The target is the integrase catalytic domain of the Gag-Pro-Pol polyprotein of human T-cell leukemia virus 1: RGLLPNHIWQGDITHFKYKNTLYRLHVWVDTFSGAISATQKRKETSSEAISSLLQAIAQLGKPSYINTDNGPAYISQDFLSMCTSLAIRHTTHVPYNPTSSGLVERSNGILKTLLYKYFTDRPDLPMDNALSIALWTINHLNVLTHCHKTRWQLHHSPRLQPIPETHSLI

The starting design is an 83-residue minibinder: MKKEVKIDVSKYSKEKKHLLLLGLRLLKEGQINPAQLKMFADLLGVDNPQLEKFLDEIAEENAKVEEVEEDDGDIIIVKYKIQ

Modelled complex:
């Protein structure tokens, strides 16, 4: 788990079926703030994974480390070369690891539950609109019980609590 | 209206050229938008006025990239259509 925003992210591709269409949700989760970026794609190739990571970086900032499984999208030469050139350290985990995968699995669950609710209430909602509303709700509106802050507040306001970086060398 | 831009990449390393080509092809495929490609180029340390002017134009004009070609490793040629 990360020590500050944009230290360590977890990435995953999860499936979501709607109106006989199978969507691949490319999810990135900041392991400190819990902030989520997700994009829907029809495929899970390296191009889609690269696109999803660039979109996440545009929204959340650049991570120092990313952790994924060893799926083909994440181990391609193009994906690895991008990580190296952007100074992002990429690590992989085995497909089953309760410690390293738990946060992204919970994040996928929250996202899918919200999407199912939206489509139950409004079956004609376009997928991209539903995803945008879900991400806004998760990051900006849902208050985390243990800290009384949103994921977005945790991600973008660590300076409101001056971290002892100047008083304790890390 | 069909247009073309030539981006001089002769001063960049092979890795930067490859990743710029990848970014431009992602743009052509609609996988990223012009602002995301500008961010990618900035993160790569690419300071290229031709690329920046091109990205600003296609963002304003809602243009569609039609072809991305590499000419002898020194020039990337981008053909696009303003709609």
């Amino acid at each position: 788990r990360g020590l500050l925003p944009n230290h360590i992210w977890q990435g995953d591709i999860t499936h979501f079926k709607y109106k006989n269409t199978l969507y691949r949700l490319h999810v990135w989760v900041d392991t400190f703030s819990g902030a989520i970026s997700a994009t829907q794609k029809r495929k899970e190739t390296s191009s889609e994974a690269i696109s999803s990571l660039l979109q996440a970086i545009a929204q959340l900032g650049k991570p120092s480390y990313i952790n994924t499984d060893n799926g083909p999208a994440y181990i391609s030469q193009d994906f690895l070369s991008m990580c190296t050139s952007l100074a992002i350290r990429h690590t992989t985990h085995v497909p089953y690891n309760p410690t390293s995968s738990g946060l992204v699995e919970r994040s996928n669950g929250i996202l899918k539950t919200l999407l199912y609710k939206y489509f139950t209430d409004r079956p004609d909602l376009p997928m991209d609109n539903a995803l945008s509303i879900a991400l806004w709700t998760i990051n900006h509106l849902n208050v985390l019980t243990h800290c009384h802050k949103t994921r977005w507040q945790l991600h973008h306001s660590p300076r409101l609590q001056p971290i002892p970086e100047t008083h304790s060398l890390i | 209206m069909k247009k073309e831009v030539k981006i001089d990449v002769s001063k960049y390393s092979k890795e930067k050229k490859h990743l710029l080509l990848l970014g431009l092809r992602l743009l052509k495929e609609g996988q990223i938008n012009p602002a995301q490609l500008k961010m990618f180029a900035d993160l790569l340390g690419v300071d290229n006025p031709q690329l920046e002017k091109f990205l600003d134009e296609i963002a304003e004009e809602n243009a569609k990239v039609e072809e991305v070609e590499e000419d002898d490793g020194d020039i990337i040629i981008v053909k696009y259509k303003i709609q």

The site is mostly helical, with a hydrophobic patch formed by target Leu54, Ile57, Ala58, Met82 and Leu86, and polar residues such as Lys41, Ser47, Ser51, Gln55 and Asp78 around it. The binder covers it with its first two helices and the loop between them. All structures and binding outcomes here are computer predictions, not measurements.

The first mutant is M39W. In the binder's second helix, Met39 rests against target Leu54, Ile57 and Ala58. Predicted affinity is greatly diminished relative to the starting design, and the model finds no reliable placement for the binder. A rigid indole is probably too bulky for a space that flexible methionine can fit.

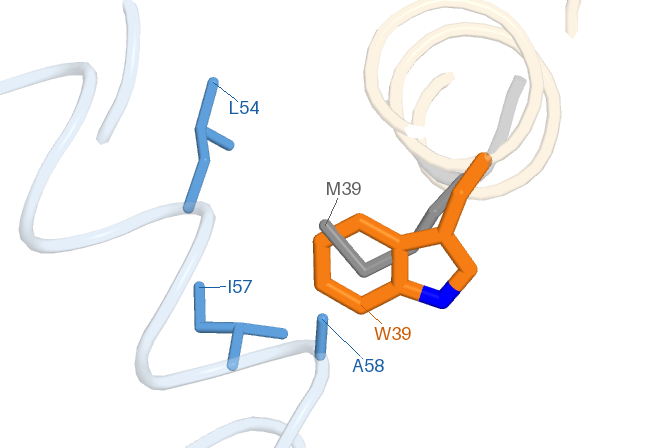
M39W beside target Leu54, Ile57 and Ala58, with the old side chain in gray, the new one in orange and target residues in blue. Only one of the repeated predictions is pictured each time, with dashes for its possible hydrogen bonds; a bond that most other predictions lack is treated as absent in the text.

The next mutant combines K16S, L24M, Q31E and I77T. Of these binder positions, only Gln31 in the loop steadily touches the target, hydrogen bonding to Lys41 and making backbone hydrogen bonds with Ser51 and Gln55. As a result of these mutations, computed affinity decreases sharply, and the binding mode becomes uncertain. Gln31 is the natural suspect, even though glutamate might seem a good partner for a lysine, but the other mutations could have disturbed the fold.

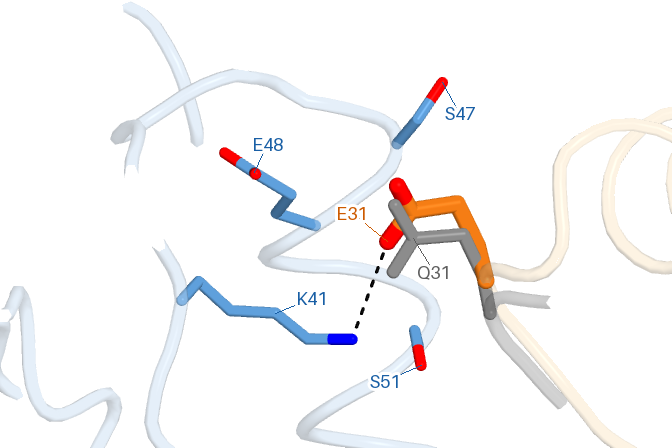
Q31E with target Lys41, Ser47, Glu48 and Ser51.

Q36T changes a second-helix glutamine that only grazes target Gln55. The predicted effect on binding is a gain, and Q36T is carried forward. Thr36 sits against target Leu54. Elsewhere, binder Leu22 and Gln31 gain packing with target Ile50 and Ser51 respectively, while binder Leu19 lets go of target Ser81. A short, branched side chain with a methyl group plausibly suits the hydrophobic patch better than a long amide.

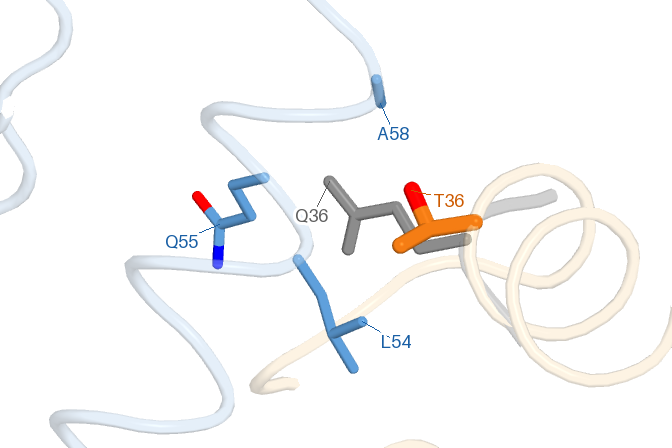
Q36T with target Leu54, Gln55 and Ala58.

Now consider L26F, Q31H, T36M and M39L together. Binder Leu26 touches target Ser47 and Ser51, Gln31 makes the loop's hydrogen bonds, and Thr36 and Met39 both meet target Leu54. This mutant is expected to be a much worse binder than the best design so far. It has no dependable docked structure, and with so much of the interface reshaped at once, no single mutation can be blamed.

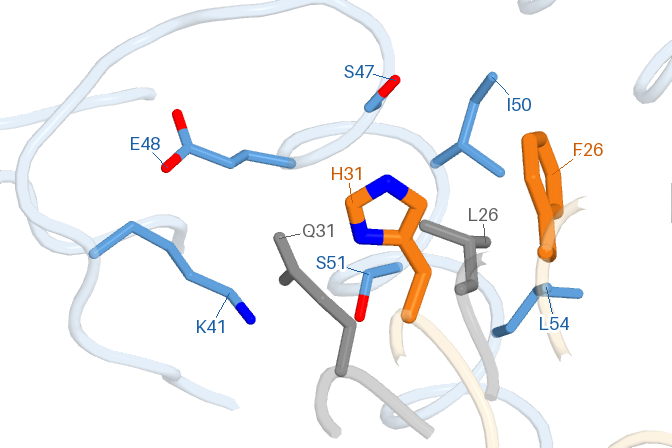
Q31H and L26F with target Lys41, Ser47, Glu48, Ile50, Ser51 and Leu54.

R25K alters a first-helix arginine that has no lasting contact with the target. By the model's reckoning, the mutant binds about as well as the best design so far, and it is not adopted. Lys25 also stays clear of the target, although binder Gln31 picks up a hydrogen bond to target Ser47. Exchanging one positive residue for another outside the contact surface apparently matters little.

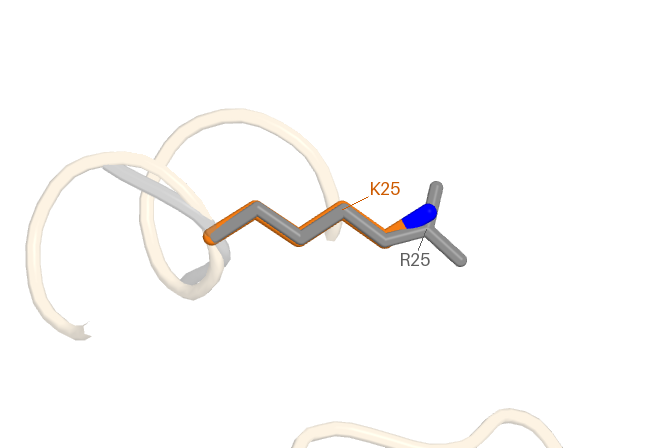
R25K, with no target residue close enough to draw.

L22H replaces a first-helix leucine that leans on target Ile50. Following this mutation, predicted binding is severely reduced, and the binder can no longer be placed with confidence. A polar ring is probably a poor substitute for an aliphatic side chain beside that isoleucine.

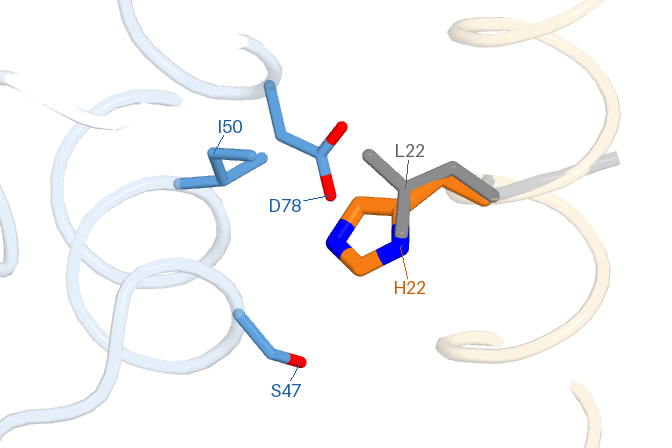
L22H with target Ser47, Ile50 and Asp78.

Another mutant carries E15N, H18K, L22R and L44F. Binder Glu15 and His18 hydrogen bond to target Ser81 and Asp78 respectively, while Leu22 meets target Ile50 and Leu44 meets target Leu86. Modelled affinity falls far below that of the best design so far, with no trustworthy pose. A charge at position 22 is a plausible cause in light of L22H, but its effect is not isolated here.

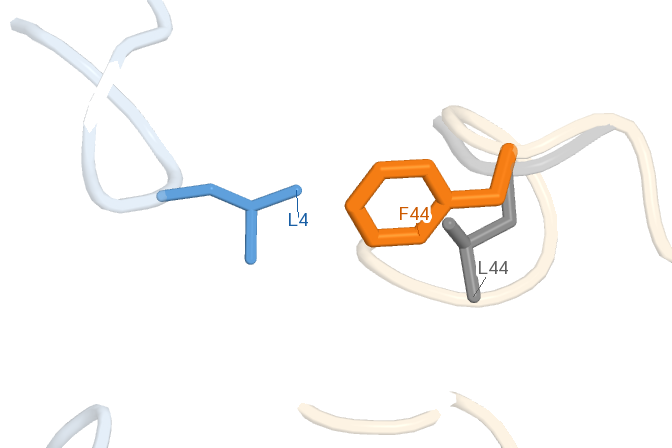
L44F near target Leu4, with the old binder laid onto the new pose.

E4K, V9I, E52D and V78A lie in the binder's first strand, a loop, the third helix and the third strand, and none of the old residues holds a steady target contact. With these mutations, predicted affinity increases slightly, and all four are carried forward. The new residues also stay off the target, so the contacts do not explain the small gain.

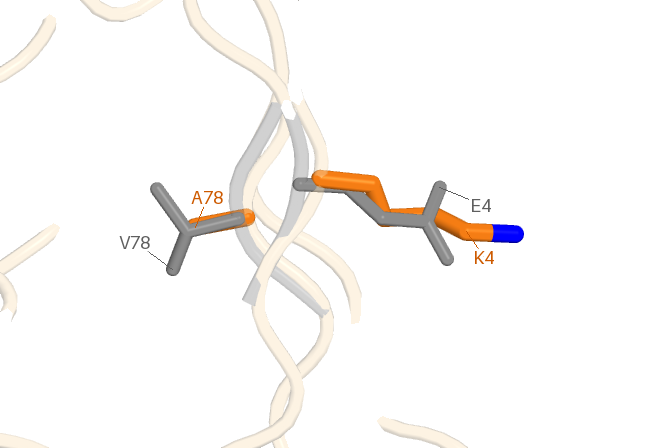
E4K and V78A, with no target residue near enough to show.

K2I changes a first-strand lysine, also outside the interface. The computed call on binding is essentially no change, so Lys2 stays. Ile2 does not engage the target either, which probably accounts for the result. Binder Leu19 regains target Ser81, while binder Leu22 loses target Ile50.

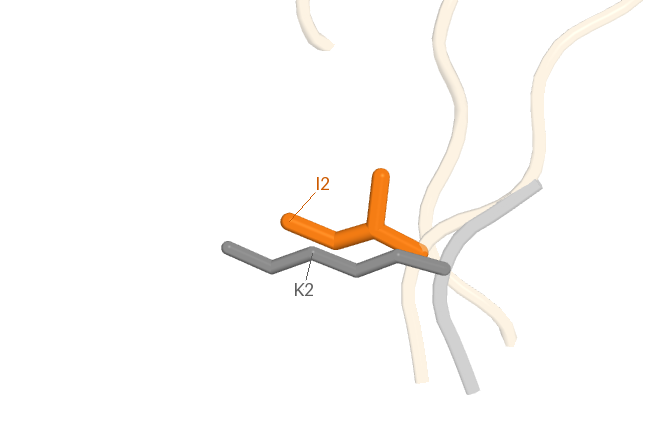
K2I, with no target residue in drawing range.

Next come L21F, L22I and T36V. Binder Leu21 has no steady partner on the target, Leu22 touches target Ile50 and Asp78, and Thr36 touches target Leu54. The model marks this mutant as probably a better binder, and it becomes the best design so far. Phe21 remains out of contact, Ile22 keeps only Asp78, Val36 keeps Leu54, and binder Leu44 adds target Ser85. Valine preserves threonine's shape while replacing its hydroxyl with a methyl, which may suit Leu54, but the credit belongs to the three mutations as a set.

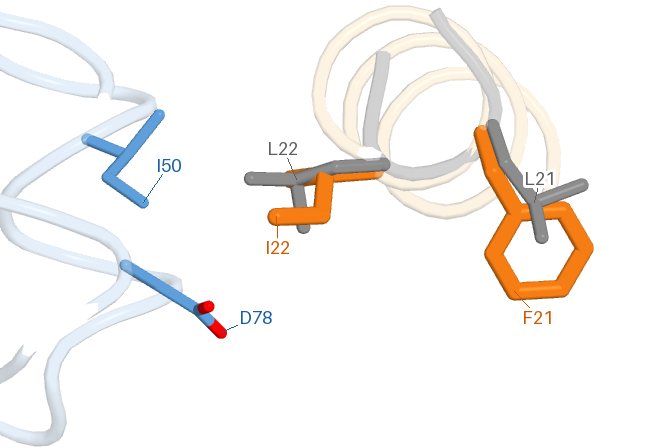
L22I and L21F with target Ile50 and Asp78.

Q31V changes the loop glutamine alone. Gln31 hydrogen bonds to target Lys41, lies against Ser51, and has backbone hydrogen bonds with Ser51 and Gln55. By the model's reckoning, this mutant is a far weaker binder than the best design so far, and no convincing complex emerges. Valine's side chain cannot hydrogen bond to the lysine, and its branching may distort the loop. Both earlier mutants that replaced Gln31 also fared badly, which is consistent with a need for the length and neutral amide of glutamine.

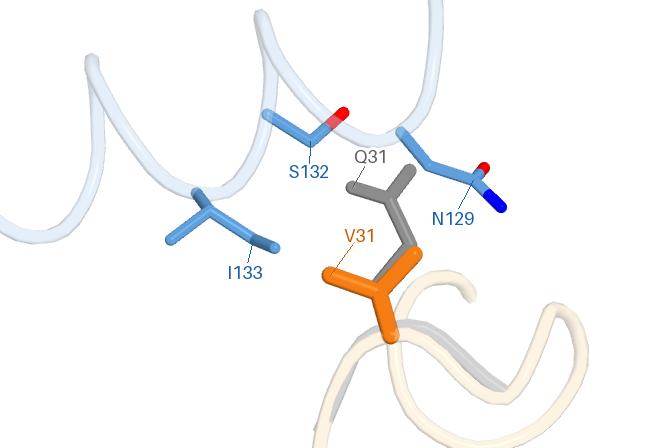
Q31V near target Asn129, Ser132 and Ile133, with the old binder laid onto the new pose.

L19S, I22M, V36E and L43I all alter packing residues. Binder Leu19 covers target Ser81 and Met82, while Ile22, Val36 and Leu43 meet target Asp78, Leu54 and Leu86 respectively. Following these mutations, computed binding is greatly reduced, and the binder's position is left in doubt. Serine offers Met82 little nonpolar surface, and glutamate would put a charge beside Leu54. Either could be costly, though neither is tested alone.

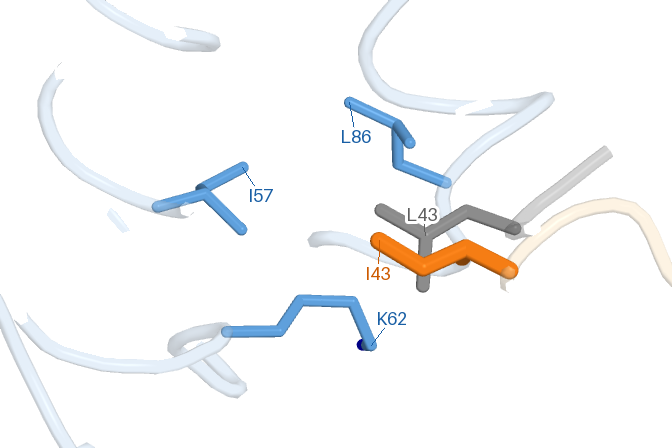
L43I with target Ile57, Lys62 and Leu86.

I22K puts lysine where the binder's isoleucine rests against target Asp78. Predicted affinity is much diminished compared with the best design so far. Yet Lys22 forms a salt bridge with Asp78 and both touches and hydrogen bonds to target Ser47, and binder Glu15 gains a hydrogen bond to target Ser81. Against this, binder Leu26 loses target Ser51 and binder Leu44 loses target Ser85. The likely lesson, in keeping with L22H, is that new polar contacts need not repay the cost of stripping water from a polar group and giving up aliphatic packing.

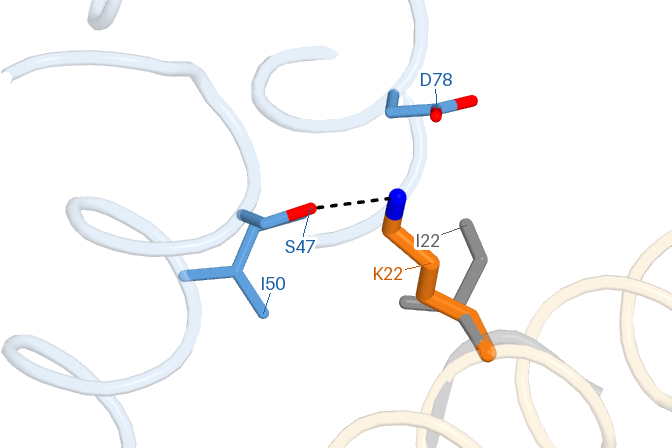
I22K with target Ser47, Ile50 and Asp78.

V36L lengthens the binder side chain that sits on target Leu54. As a result, modelled affinity decreases, and Val36 stays. Leu36 reaches both Leu54 and Gln55, but other contacts shift. Binder Gln31 gives up its hydrogen bond to target Lys41 and its packing against Ser51 in favor of target Glu48, and binder Leu26 moves from target Ser51 to Ile50. The larger residue seems to push the interface out of register, which fits the earlier advantage of threonine over glutamine.

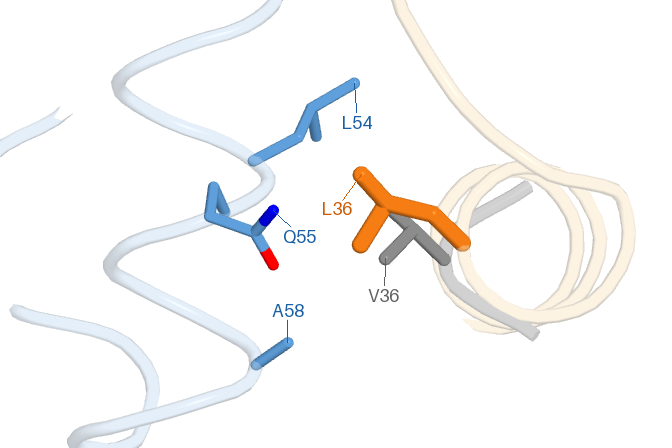
V36L with target Leu54, Gln55 and Ala58.

L24F, P34A and I58V fall in the binder's first, second and third helices, at positions with no persistent target contact. The predicted effect on binding is about nil, and the mutations are not kept. Binder Leu44 loses target Ser85, but the new side chains remain outside the interface, which is presumably why they are tolerated.

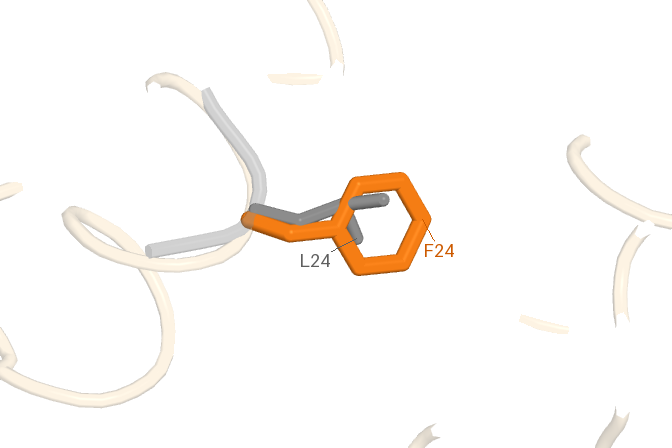
L24F, with no target residue close enough to appear.

I32L alters a binder loop residue that lies against target Ser51. The model treats this as probably a neutral change, and Ile32 is retained. Leu32 touches target Leu54 as well as Ser51. However, binder Gln31 loses its packing with Ser51 and its backbone hydrogen bond with Gln55, and binder Leu44 parts from target Ser85. The gain and the losses may simply cancel.

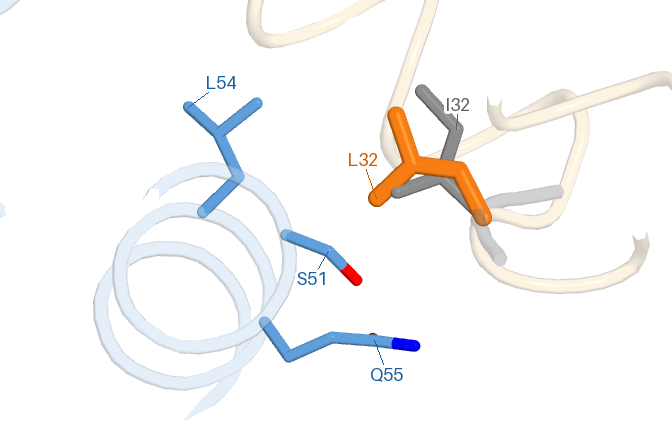
I32L with target Ser51, Leu54 and Gln55.

R25K returns alongside D42A and V46I. Binder Arg25 now just brushes target Ser47, while Asp42 and Val46 make no stable target contact. By the model's reckoning, this mutant binds about as well as the best design so far, which stays in place. None of the new residues engages the target. Binder Glu15 gains hydrogen bonds to target Ser81 and Ser85 while binder Leu44 loses Ser85, an exchange that appears to be worth little.

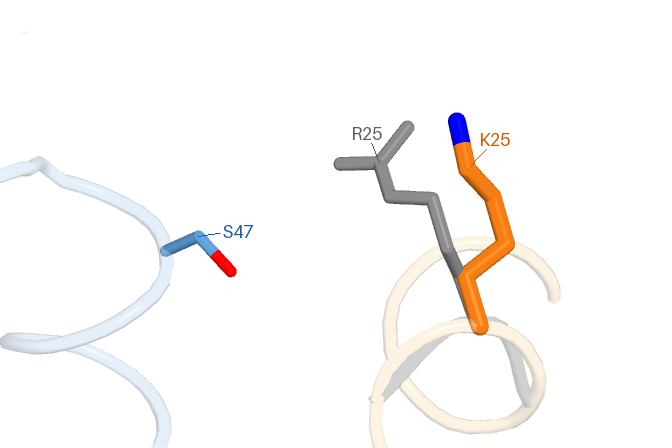
R25K with target Ser47.

The best design overall carries E4K, V9I, L21F, L22I, Q36V (by way of threonine), E52D and V78A, and it is predicted to bind far better than the start, with a confidently modelled interface. Its sequence is: MKKKVKIDISKYSKEKKHLLFIGLRLLKEGQINPAVLKMFADLLGVDNPQLDKFLDEIAEENAKVEEVEEDDGDIIIAKYKIQ

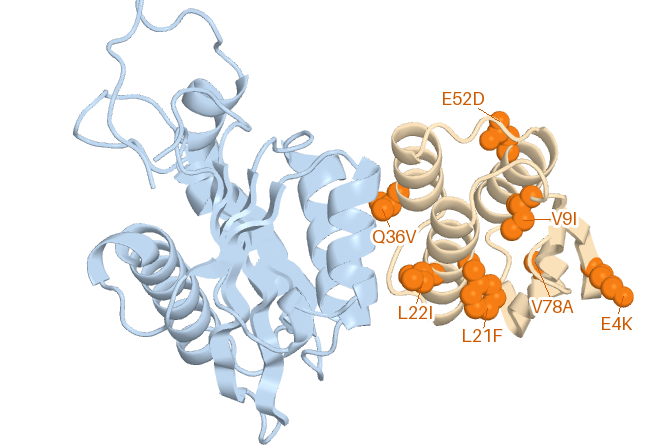
The whole final complex, with the target in pale blue, the binder in pale orange and the side chains that differ from the start as orange spheres.

Against this target, the predictions favor a closely fitted hydrophobic face on the binder's second helix. Val36, Met39, Phe40, Leu43 and Leu44 together cover target Leu54, Ile57, Ala58, Met82, Ser85 and Leu86. Position 36 does best with a small, beta-branched side chain, and position 39 prefers methionine to tryptophan. In the binder's loop, they favor glutamine at 31, hydrogen bonded to target Lys41 and through backbone interactions to Ser51 and Gln55, with isoleucine or leucine at 32. In the first helix, they favor isoleucine or leucine at 22. Binder His18 bonds to target Asp78, Leu19 covers target Ser81 and Met82, and Leu26 covers target Ser47 and Ser51, although none of these three is varied alone.

The predictions argue against a bulky ring at binder position 39, a longer side chain at 36, replacing Gln31, and a polar or charged residue at 22, even one that makes a salt bridge. Mutations confined to positions outside the interface move predicted binding slightly at most.